Nanobody design against a Brassiceae small ubiquitin-related modifier

The starting design is a 125-residue nanobody modelled against a small ubiquitin-related modifier (SUMO) from Brassiceae. Every structure and binding outcome here comes from computational prediction, not measurement.

Target sequence: MSATQEDDKKPVDEGEARIILKVKIVDGYEVIFRMQRSAQLKKLMNAFCDRNFVDFDSIIFLFDGRPLRAEQTPDELDMKDGDEIEAMLNQSGGP

Starting design: QVQLVETGGGLVQTGGSLRLSCKASGRTSSIYLMGWFRQAPGKERDFVAKIGWSSGTTTYADSVKGRFTISRDNASNMVYLLMNNLKPEDTAVYYCAARLPSSDPRLRGFGPIYWGQGTQVTVSS

Computed backbone of the complex, before any changes:
């Protein structure tokens, strides 16, 4: 395997690969999270909701304009370092 | 405009209990979330507990799980924090908080957080 080819192979099964993700709610306000690529996004989502005083059941997290689910991982979504997640309140009458 | 008033703080011995109350008044019909934060001297304001106003879903900081209970009475616009088995590290000013939605699309539904003036809780060893 050449050195250039090894960049295509993620560090699988070690659980040590980390990624920095930015969660944005408004222009100029963002919170930065570091997490393992293999970890479920629920940890990021819970930490965000606690820090920012938001009910988990009433918030939508978007990546590339699509809703994230708490069980998904950065690996499954092929997220890159520095990727952005948008957070917004679900304003329907029922949270 | 929402006003929050906390009551129930005081001095208590380690292992003791206190119940904090927070009364919301003003334009309370839009409140979607209420809860408690605390701030010890020289530290940042830390999350303690929150309750969804409509859903009743509760969330707690790890440091208080199993010891603190948040509850609400929607009819009276009250939220409560029952604090059992208090420890010296629980000493802080406790703030009631309420979050409202915003219709401004640039805020993506996130309205302001309203804060009470706080109530002191001191746990002596």
């Amino acid at each position: 395997m050449s050195a250039t080819q090894e960049d295509d192979k993620k560090p699988v099964d070690e659980g040590e690969a980390r990624i920095i993700l930015k969660v944005k709610i408004v222009d100029g306000y963002e919170v930065i999270f570091r997490m393992q690529r293999s970890a479920q996004l629920k940890k990021l989502m819970n930490a965000f909701c606690d820090r920012n005083f938001v009910d988990f059941d009433s918030i939508i997290f978007l990546f590339d304009g699509r809703p994230l689910r708490a069980e998904q991982t950065p690996d499954e979504l092929d997220m890159k370092d520095g990727d952005e997640i948008e957070a917004m309140l679900n304003q329907s009458g029922g949270p | 405009q929402v006003q929050l008033v906390e009551t129930g703080g005081g001095l208590v011995q380690t292992g003791g209990s206190l119940r904090l109350s927070c009364k919301a008044s003003g334009r309370t019909s839009s409140i979607y979330l209420m809860g408690w934060f605390r701030q010890a001297p020289g530290k940042e304001r830390d999350f303690v507990a929150k309750i969804g106003w409509s859903s009743g879903t509760t969330t707690y900081a790890d440091s208080v799980k199993g010891r603190f209970t948040i509850s609400r009475d929607n009819a009276s616009n009250m939220v409560y924090l029952l604090m059992n088995n208090l420890k010296p590290e629980d000493t802080a000013v406790y703030y009631c908080a309420a979050r409202l939605p915003s219709s401004d699309p640039r805020l993506r539904g996130f309205g302001p957080i309203y804060w009470g003036q706080g109530t002191q809780v001191t746990v002596s060893s």

Numbering runs sequentially along each chain, not by an antibody scheme. Binder Leu33, Phe37, Lys50, Ala97, Arg99 and Ile113 surround target Phe53, and Lys50 also forms a salt bridge with target Asp50. In CDR1, Tyr32 rests against target Asp55, Ser58 and Leu89. In CDR3, Arg108 pairs with target Glu86, while Phe110 lies on a nonpolar patch that includes target Ile25, Val54, Ile59 and Leu89.

1. L33I+G52L changes binder Leu33, which touches target Phe53, Val54 and Asp55, and CDR2 Gly52, which grazes that aspartate. Against the target, this mutant is predicted to perform better than the starting design, and it becomes the current lead. Ile33 keeps target Phe53 and Val54, Leu52 takes over the packing against target Asp55, and binder Tyr32 gains a hydrogen bond to target Ser58. Leucine may fill space that glycine leaves empty, though neither swap is tested alone.

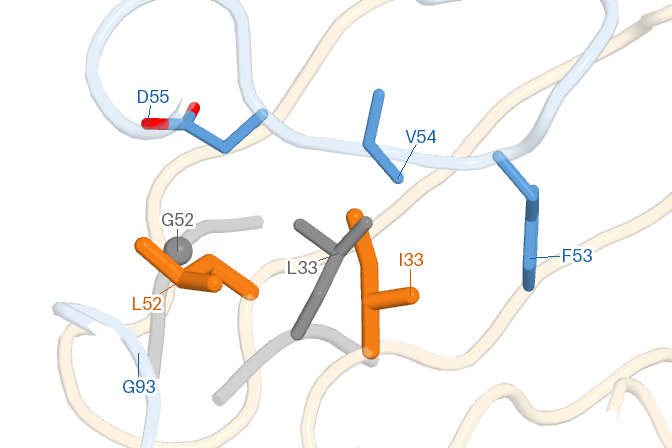
L33I+G52L beside target Phe53, Val54 and Asp55, with old side chains gray, new ones orange and target residues blue. In every panel, a dashed line is a polar contact in that particular model; only those that persist from model to model count as bonds in the text.

2. R106Q+R108E changes two CDR3 arginines. Arg106 brushes target Val26, while Arg108 has the salt bridge to target Glu86, contact with Met88 and a backbone hydrogen bond to Leu89. Predicted binding under these swaps is severely impaired, and the lead stands. The mutant cannot be placed reliably on the target. Repulsion between the new glutamate and target Glu86 is a plausible contributor.

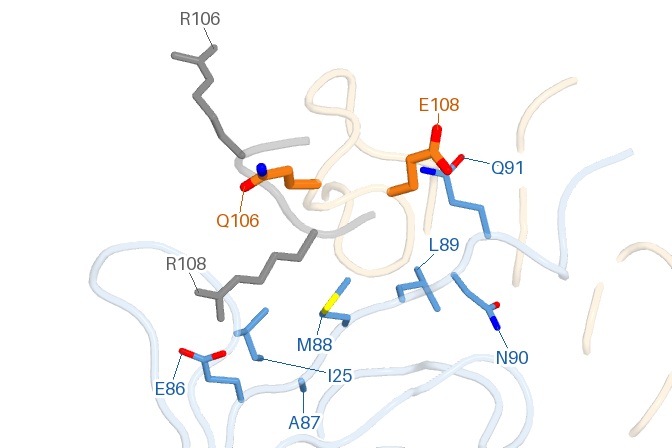
R106Q+R108E laid onto the earlier design's pose, near target Glu86, Met88 and Leu89.

3. R108P replaces the same binder arginine, the partner of target Glu86, Met88 and Leu89. R108P vs. the current lead: weaker in the prediction, and not kept. Pro108 only leans on target Leu89, and binder Tyr32 loses its hydrogen bond to the target Asp55 backbone. The salt bridge and backbone bond at 108 are also gone, probably with too little gained in return.

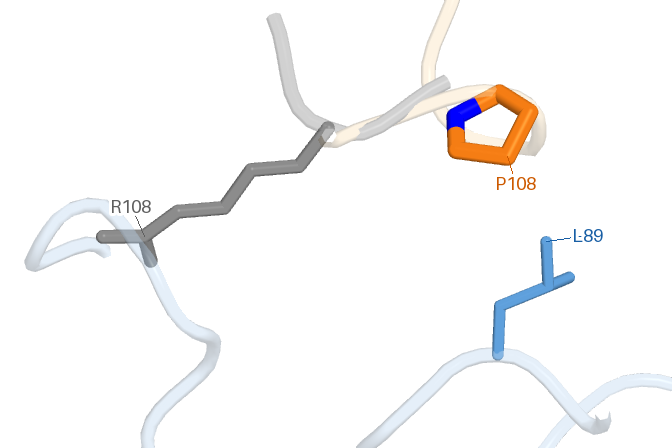
R108P beside target Leu89, with the old binder laid onto the new pose.

4. Y32A+L52T+F110M spans all three binder loops. Tyr32 hydrogen-bonds to target Asp55 and Ser58, Leu52 touches target Asp55, and Phe110 covers the nonpolar patch. Relative to the current lead, these swaps make the modelled interaction weaker, so they are dropped. Ala32 has no stable contact, Thr52 hardly reaches the target, and Met110 retains only target Ile25, Val54 and Leu89. Contact shrinks at every site, so any of them may contribute.

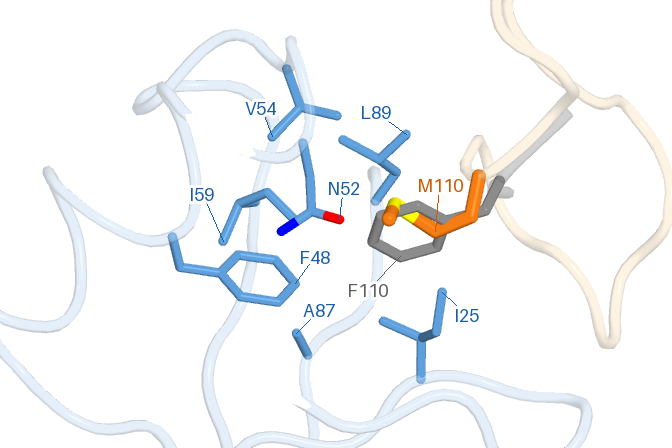
F110M among target Ile25, Phe48, Val54, Ile59 and Leu89.

5. R108Y puts an aromatic ring where binder Arg108 engages target Glu86, Met88 and Leu89. According to the prediction, this makes the binder worse at holding the target, and the lead is unchanged. Tyr108 lies against target Pro95 instead. As with proline, the arginine's salt bridge and backbone bond disappear, and the new packing apparently fails to compensate.

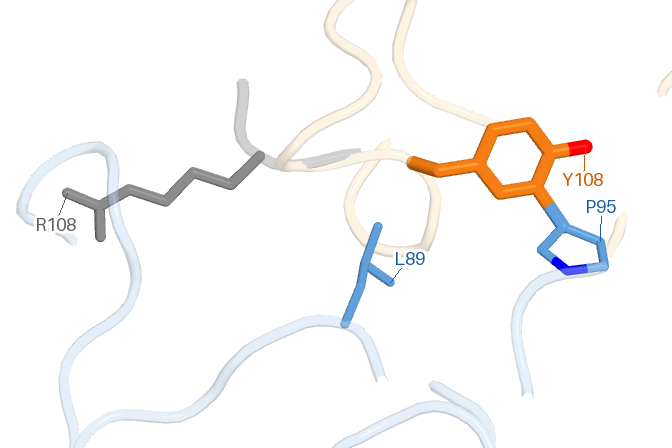
R108Y with target Leu89 and Pro95, the old binder laid onto the new pose.

6. Y32I+M34E+I113V changes binder Tyr32, bonded to target Asp55 and Ser58, along with Met34 and Ile113, which both skim target Phe53. If these swaps are introduced, the predicted verdict is severe impairment, so none is kept. No dependable binding arrangement emerges. Isoleucine lacks tyrosine's hydroxyl, and glutamate brings a charge near a nonpolar ring, but their effects cannot be separated.

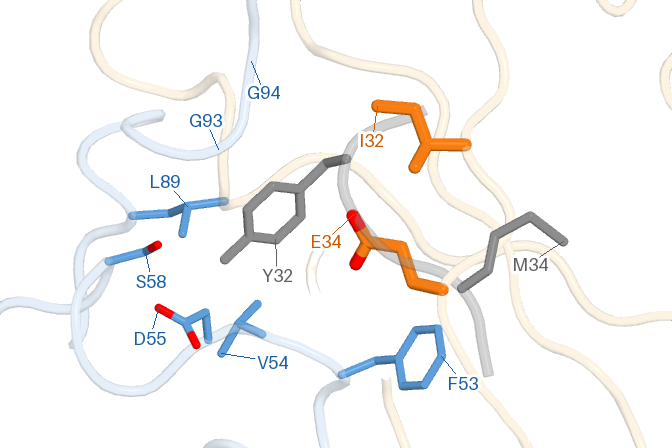
Y32I+M34E laid onto the earlier design's pose, near target Phe53, Asp55 and Ser58.

7. A97Y enlarges the alanine at the base of CDR3 that touches target Phe53. Against the target, this mutant is predicted to perform far worse than the current lead, and it is discarded. Its position on the target is too uncertain to show contacts. The likely cause is crowding, with tyrosine claiming the space that the target's ring needs.

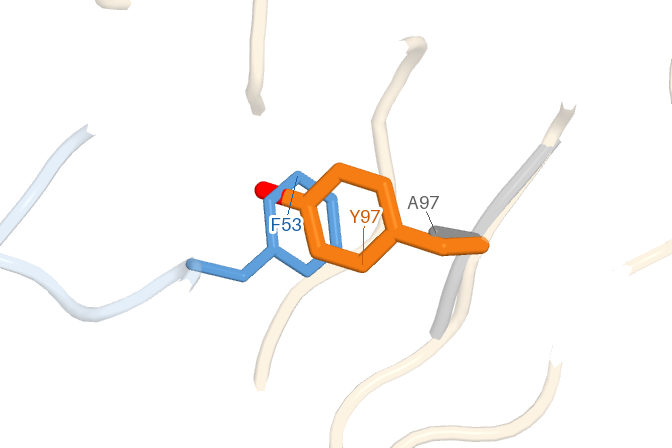
A97Y laid onto the earlier design's pose, beside target Phe53.

8. G35W+R108Y+F110W changes binder Gly35, at the edge of target Phe53, Arg108, paired with target Glu86, and Phe110, on the nonpolar patch. Computed binding under these swaps is greatly impaired, and the lead stays. The prediction settles on no trustworthy complex. R108Y is already unfavorable alone, and tryptophan at 35 may additionally obstruct the pocket for target Phe53.

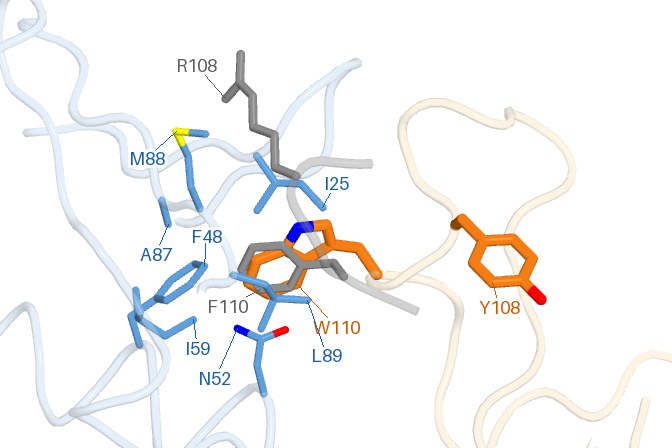
R108Y+F110W with target Ile25, Phe48, Ile59, Met88 and Leu89.

9. A97G removes the methyl group with which binder Ala97 meets target Phe53. A97G vs. the current lead: weaker as modelled, so alanine stays. Gly97 scarcely reaches the ring, and binder Arg108 loses its links to target Glu86, Met88 and Leu89. Together with A97Y, this suggests a close fit for alanine, with glycine leaving a gap or loosening the loop.

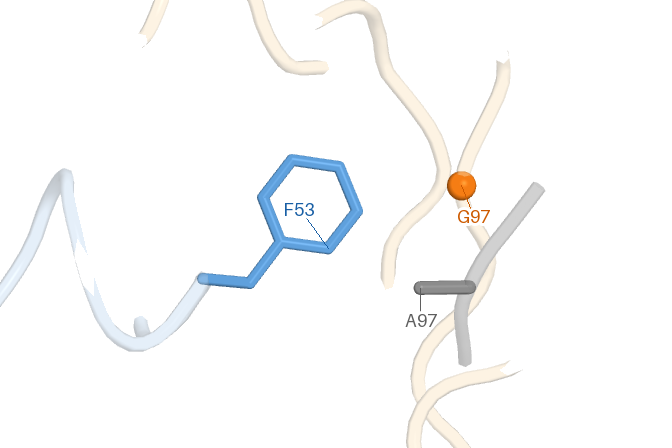
A97G beside target Phe53.

10. P101F+R108P+G109F reworks CDR3. Pro101 and Gly109 only graze target Gln91 and Leu89 respectively, while Arg108 holds target Glu86, Met88 and Leu89. Relative to the current lead, these swaps make the predicted interaction stronger, and all three carry forward. Phe109 spreads over target Ile25, Phe48, Val54, Ile59, Ala87 and Met88, taking ground from binder Phe110. Phe101 meets target Pro95, Pro108 makes little contact, and binder Arg99 and Ile113 close in on target Phe53. Since R108P alone is unfavorable, the phenylalanines probably outweigh its cost or change the loop shape that it must fit.

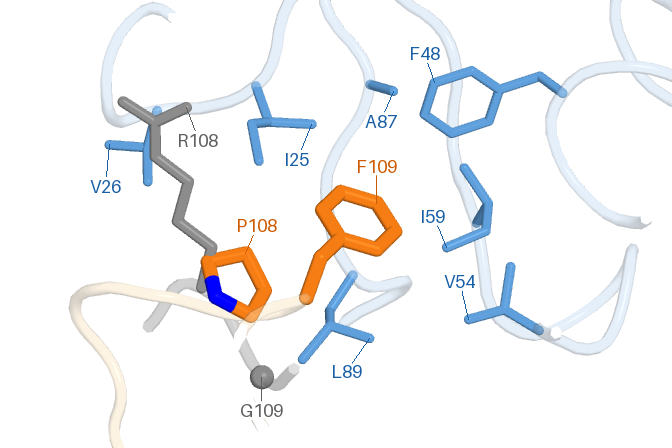
R108P+G109F near target Ile25, Val26, Phe48, Val54 and Ile59, with the old binder laid onto the new pose.

11. P108M+F110N changes binder Pro108, lightly touching target Val26 and Leu89, and Phe110, which has no persistent target contact in this lead. According to the prediction, the pair makes the binder worse at holding the target, and it is set aside. Met108 reaches target Ile25 and Tyr29, Asn110 brushes target Leu89, and binder Tyr32 loses target Val54. These contacts do not clearly explain the result, which may reflect loop shape.

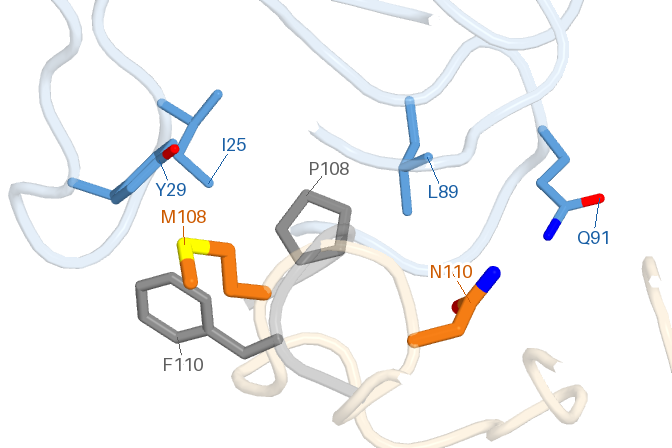
P108M+F110N near target Ile25, Tyr29 and Leu89, with the old binder laid onto the new pose.

12. S102R lengthens a CDR3 serine that makes no lasting contact with the target. If S102R is introduced, the computed verdict for binding is improvement, and this mutant becomes the current lead. Arg102 lies against target Pro95 and hydrogen-bonds to its backbone. Arginine's reach and hydrogen-bond donors probably let it catch the end of the target chain where serine cannot.

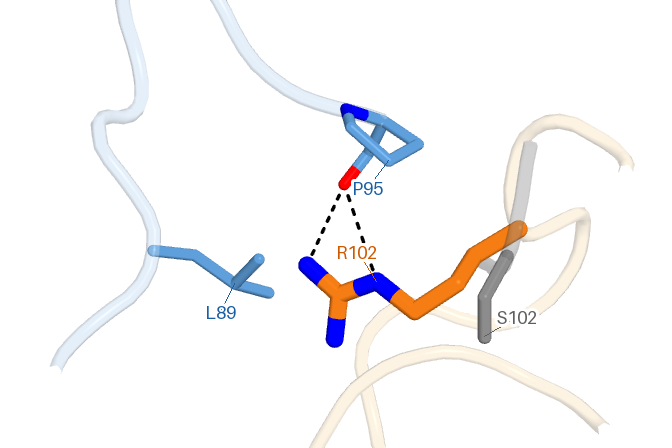
S102R with target Leu89 and Pro95.

13. I33L+F101R+P108R changes binder Ile33, on target Phe53 and Val54, Phe101, now only skimming target Gly94 and Pro95, and Pro108, now against target Val26. Against the target, this mutant is predicted to perform worse than the current lead, and it is dropped. Leu33 keeps the same partners, Arg101 touches target Pro95, and Arg108 meets target Val26 without recovering its salt bridge. The contacts offer no clear cause, but arginine's earlier value at 108 seems to depend on the surrounding loop.

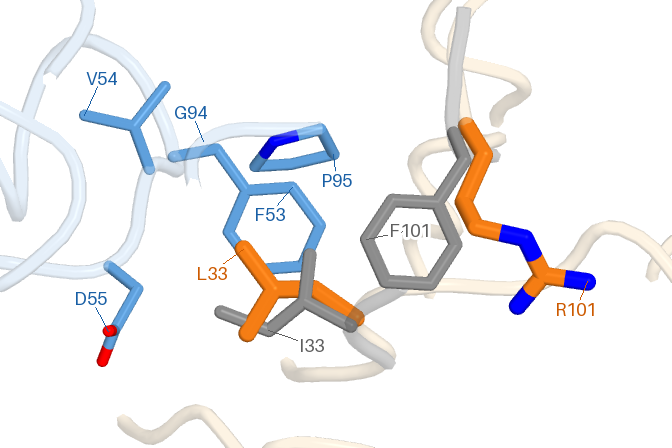
I33L+F101R with target Phe53, Val54, Gly94 and Pro95.

14. Y32K+F101L replaces binder Tyr32, which bonds to target Asp55 and Ser58 and touches Pro95, and binder Phe101, at the fringe of the target's tail. Predicted binding under this pair is heavily impaired, so the lead holds. Neither new residue keeps a stable contact, and binder Lys50 loses its bond to the target Cys49 backbone. Losing tyrosine is the likelier cause, given how little Phe101 touches.

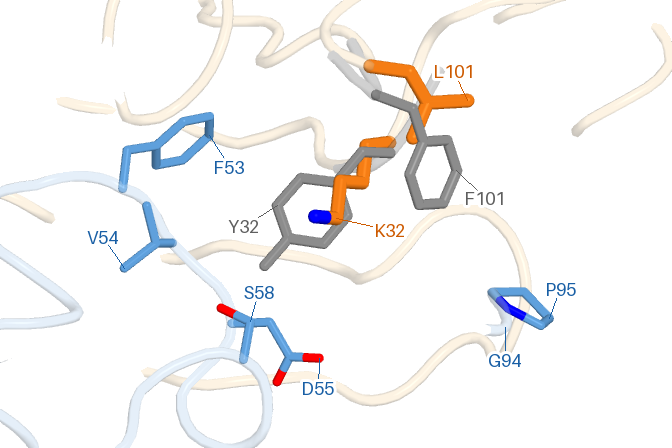
Y32K+F101L with target Asp55, Ser58, Gly94 and Pro95.

15. F101T+F110L changes binder Phe101, grazing target Gly94 and Pro95, and Phe110, which in this lead rests on target Val54, Ile59 and Leu89. F101T+F110L vs. the current lead: about equivalent in the prediction, and not adopted. Thr101 just reaches target Pro95, while Leu110 covers target Ile25, Val54 and Leu89. Neither ring appears essential here, probably because leucine supplies similar nonpolar packing and binder Phe109 remains.

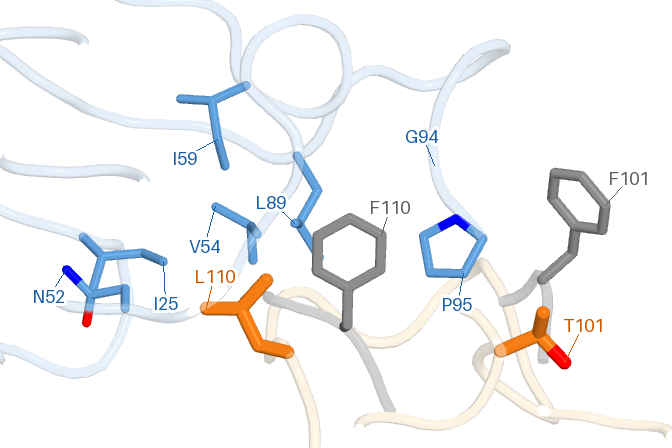
F101T+F110L with target Ile25, Val54, Ile59, Leu89 and Pro95.

16. T58I changes a CDR2 threonine that has no regular contact with the target. Relative to the current lead, it makes the modelled interaction neither appreciably stronger nor weaker, and threonine is retained. Binder Ile58 also stays clear of the target, which likely explains the indifference.

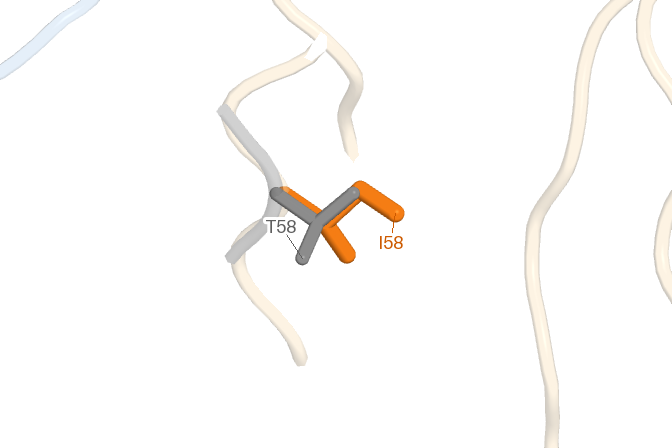
T58I, with no target residue close enough to be drawn.

17. Y32P+I113N changes binder Tyr32, the partner of target Asp55, Ser58 and Pro95, and binder Ile113, which sits against target Phe53. According to the prediction, the pair makes the binder far worse at holding the target, and it is rejected. Neither replacement maintains contact, and binder Lys50 and Arg99 lose hydrogen bonds to the target backbone at Cys49, Val54 and Asn52. The disturbance appears to spread around the pocket, though neither swap can be singled out.

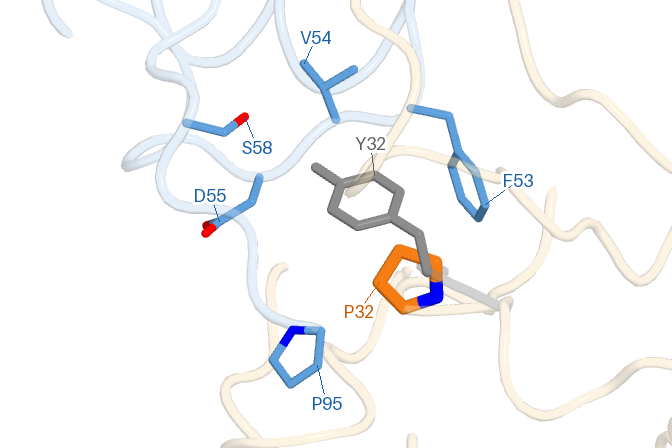
Y32P with target Phe53, Val54, Asp55, Ser58 and Pro95.

The best design overall is mutant 12, which carries L33I+G52L+P101F+S102R+R108P+G109F. It is predicted to bind far better than the starting design, and its interface is modelled with confidence.

Final design: QVQLVETGGGLVQTGGSLRLSCKASGRTSSIYIMGWFRQAPGKERDFVAKILWSSGTTTYADSVKGRFTISRDNASNMVYLLMNNLKPEDTAVYYCAARLFRSDPRLPFFGPIYWGQGTQVTVSS

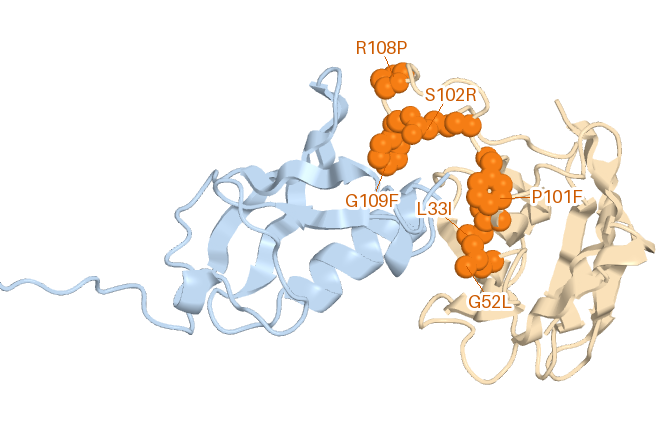
The whole final complex, with the target pale blue, the binder pale orange and side chains that differ from the start as orange spheres.

The predictions favor a snug, largely nonpolar pocket for target Phe53, lined by binder Ile33, Phe37, Ala97 and Ile113. Position 97 is sensitive to size, with alanine preferred over both glycine and tyrosine. At the rim, binder Lys50 and Arg99 hydrogen-bond to the target backbone and Lys50 pairs with target Asp50, although neither position is varied. Nearby, the favored designs have Leu52 against target Asp55 and Tyr32 bonded to target Asp55 and Ser58. Every mutant lacking that tyrosine fares worse, though each also carries other swaps.

In CDR3, the predictions favor large nonpolar side chains over target Ile25, Val54, Ile59 and Leu89: phenylalanine at 109, with phenylalanine or leucine at 110. They also favor arginine at 102, reaching target Pro95. Position 108 depends on context, with arginine preferred in the original loop and proline accepted alongside the new phenylalanines. Binder positions 58 and 101 show some latitude. The changes to avoid are bulk inside the pocket for target Phe53, loss of binder Tyr32, and giving up the salt bridge at 108 without compensating packing. Acidic residues at 34 or 108 and asparagine at 110 or 113 also look unfavorable, on the evidence of combined swaps only.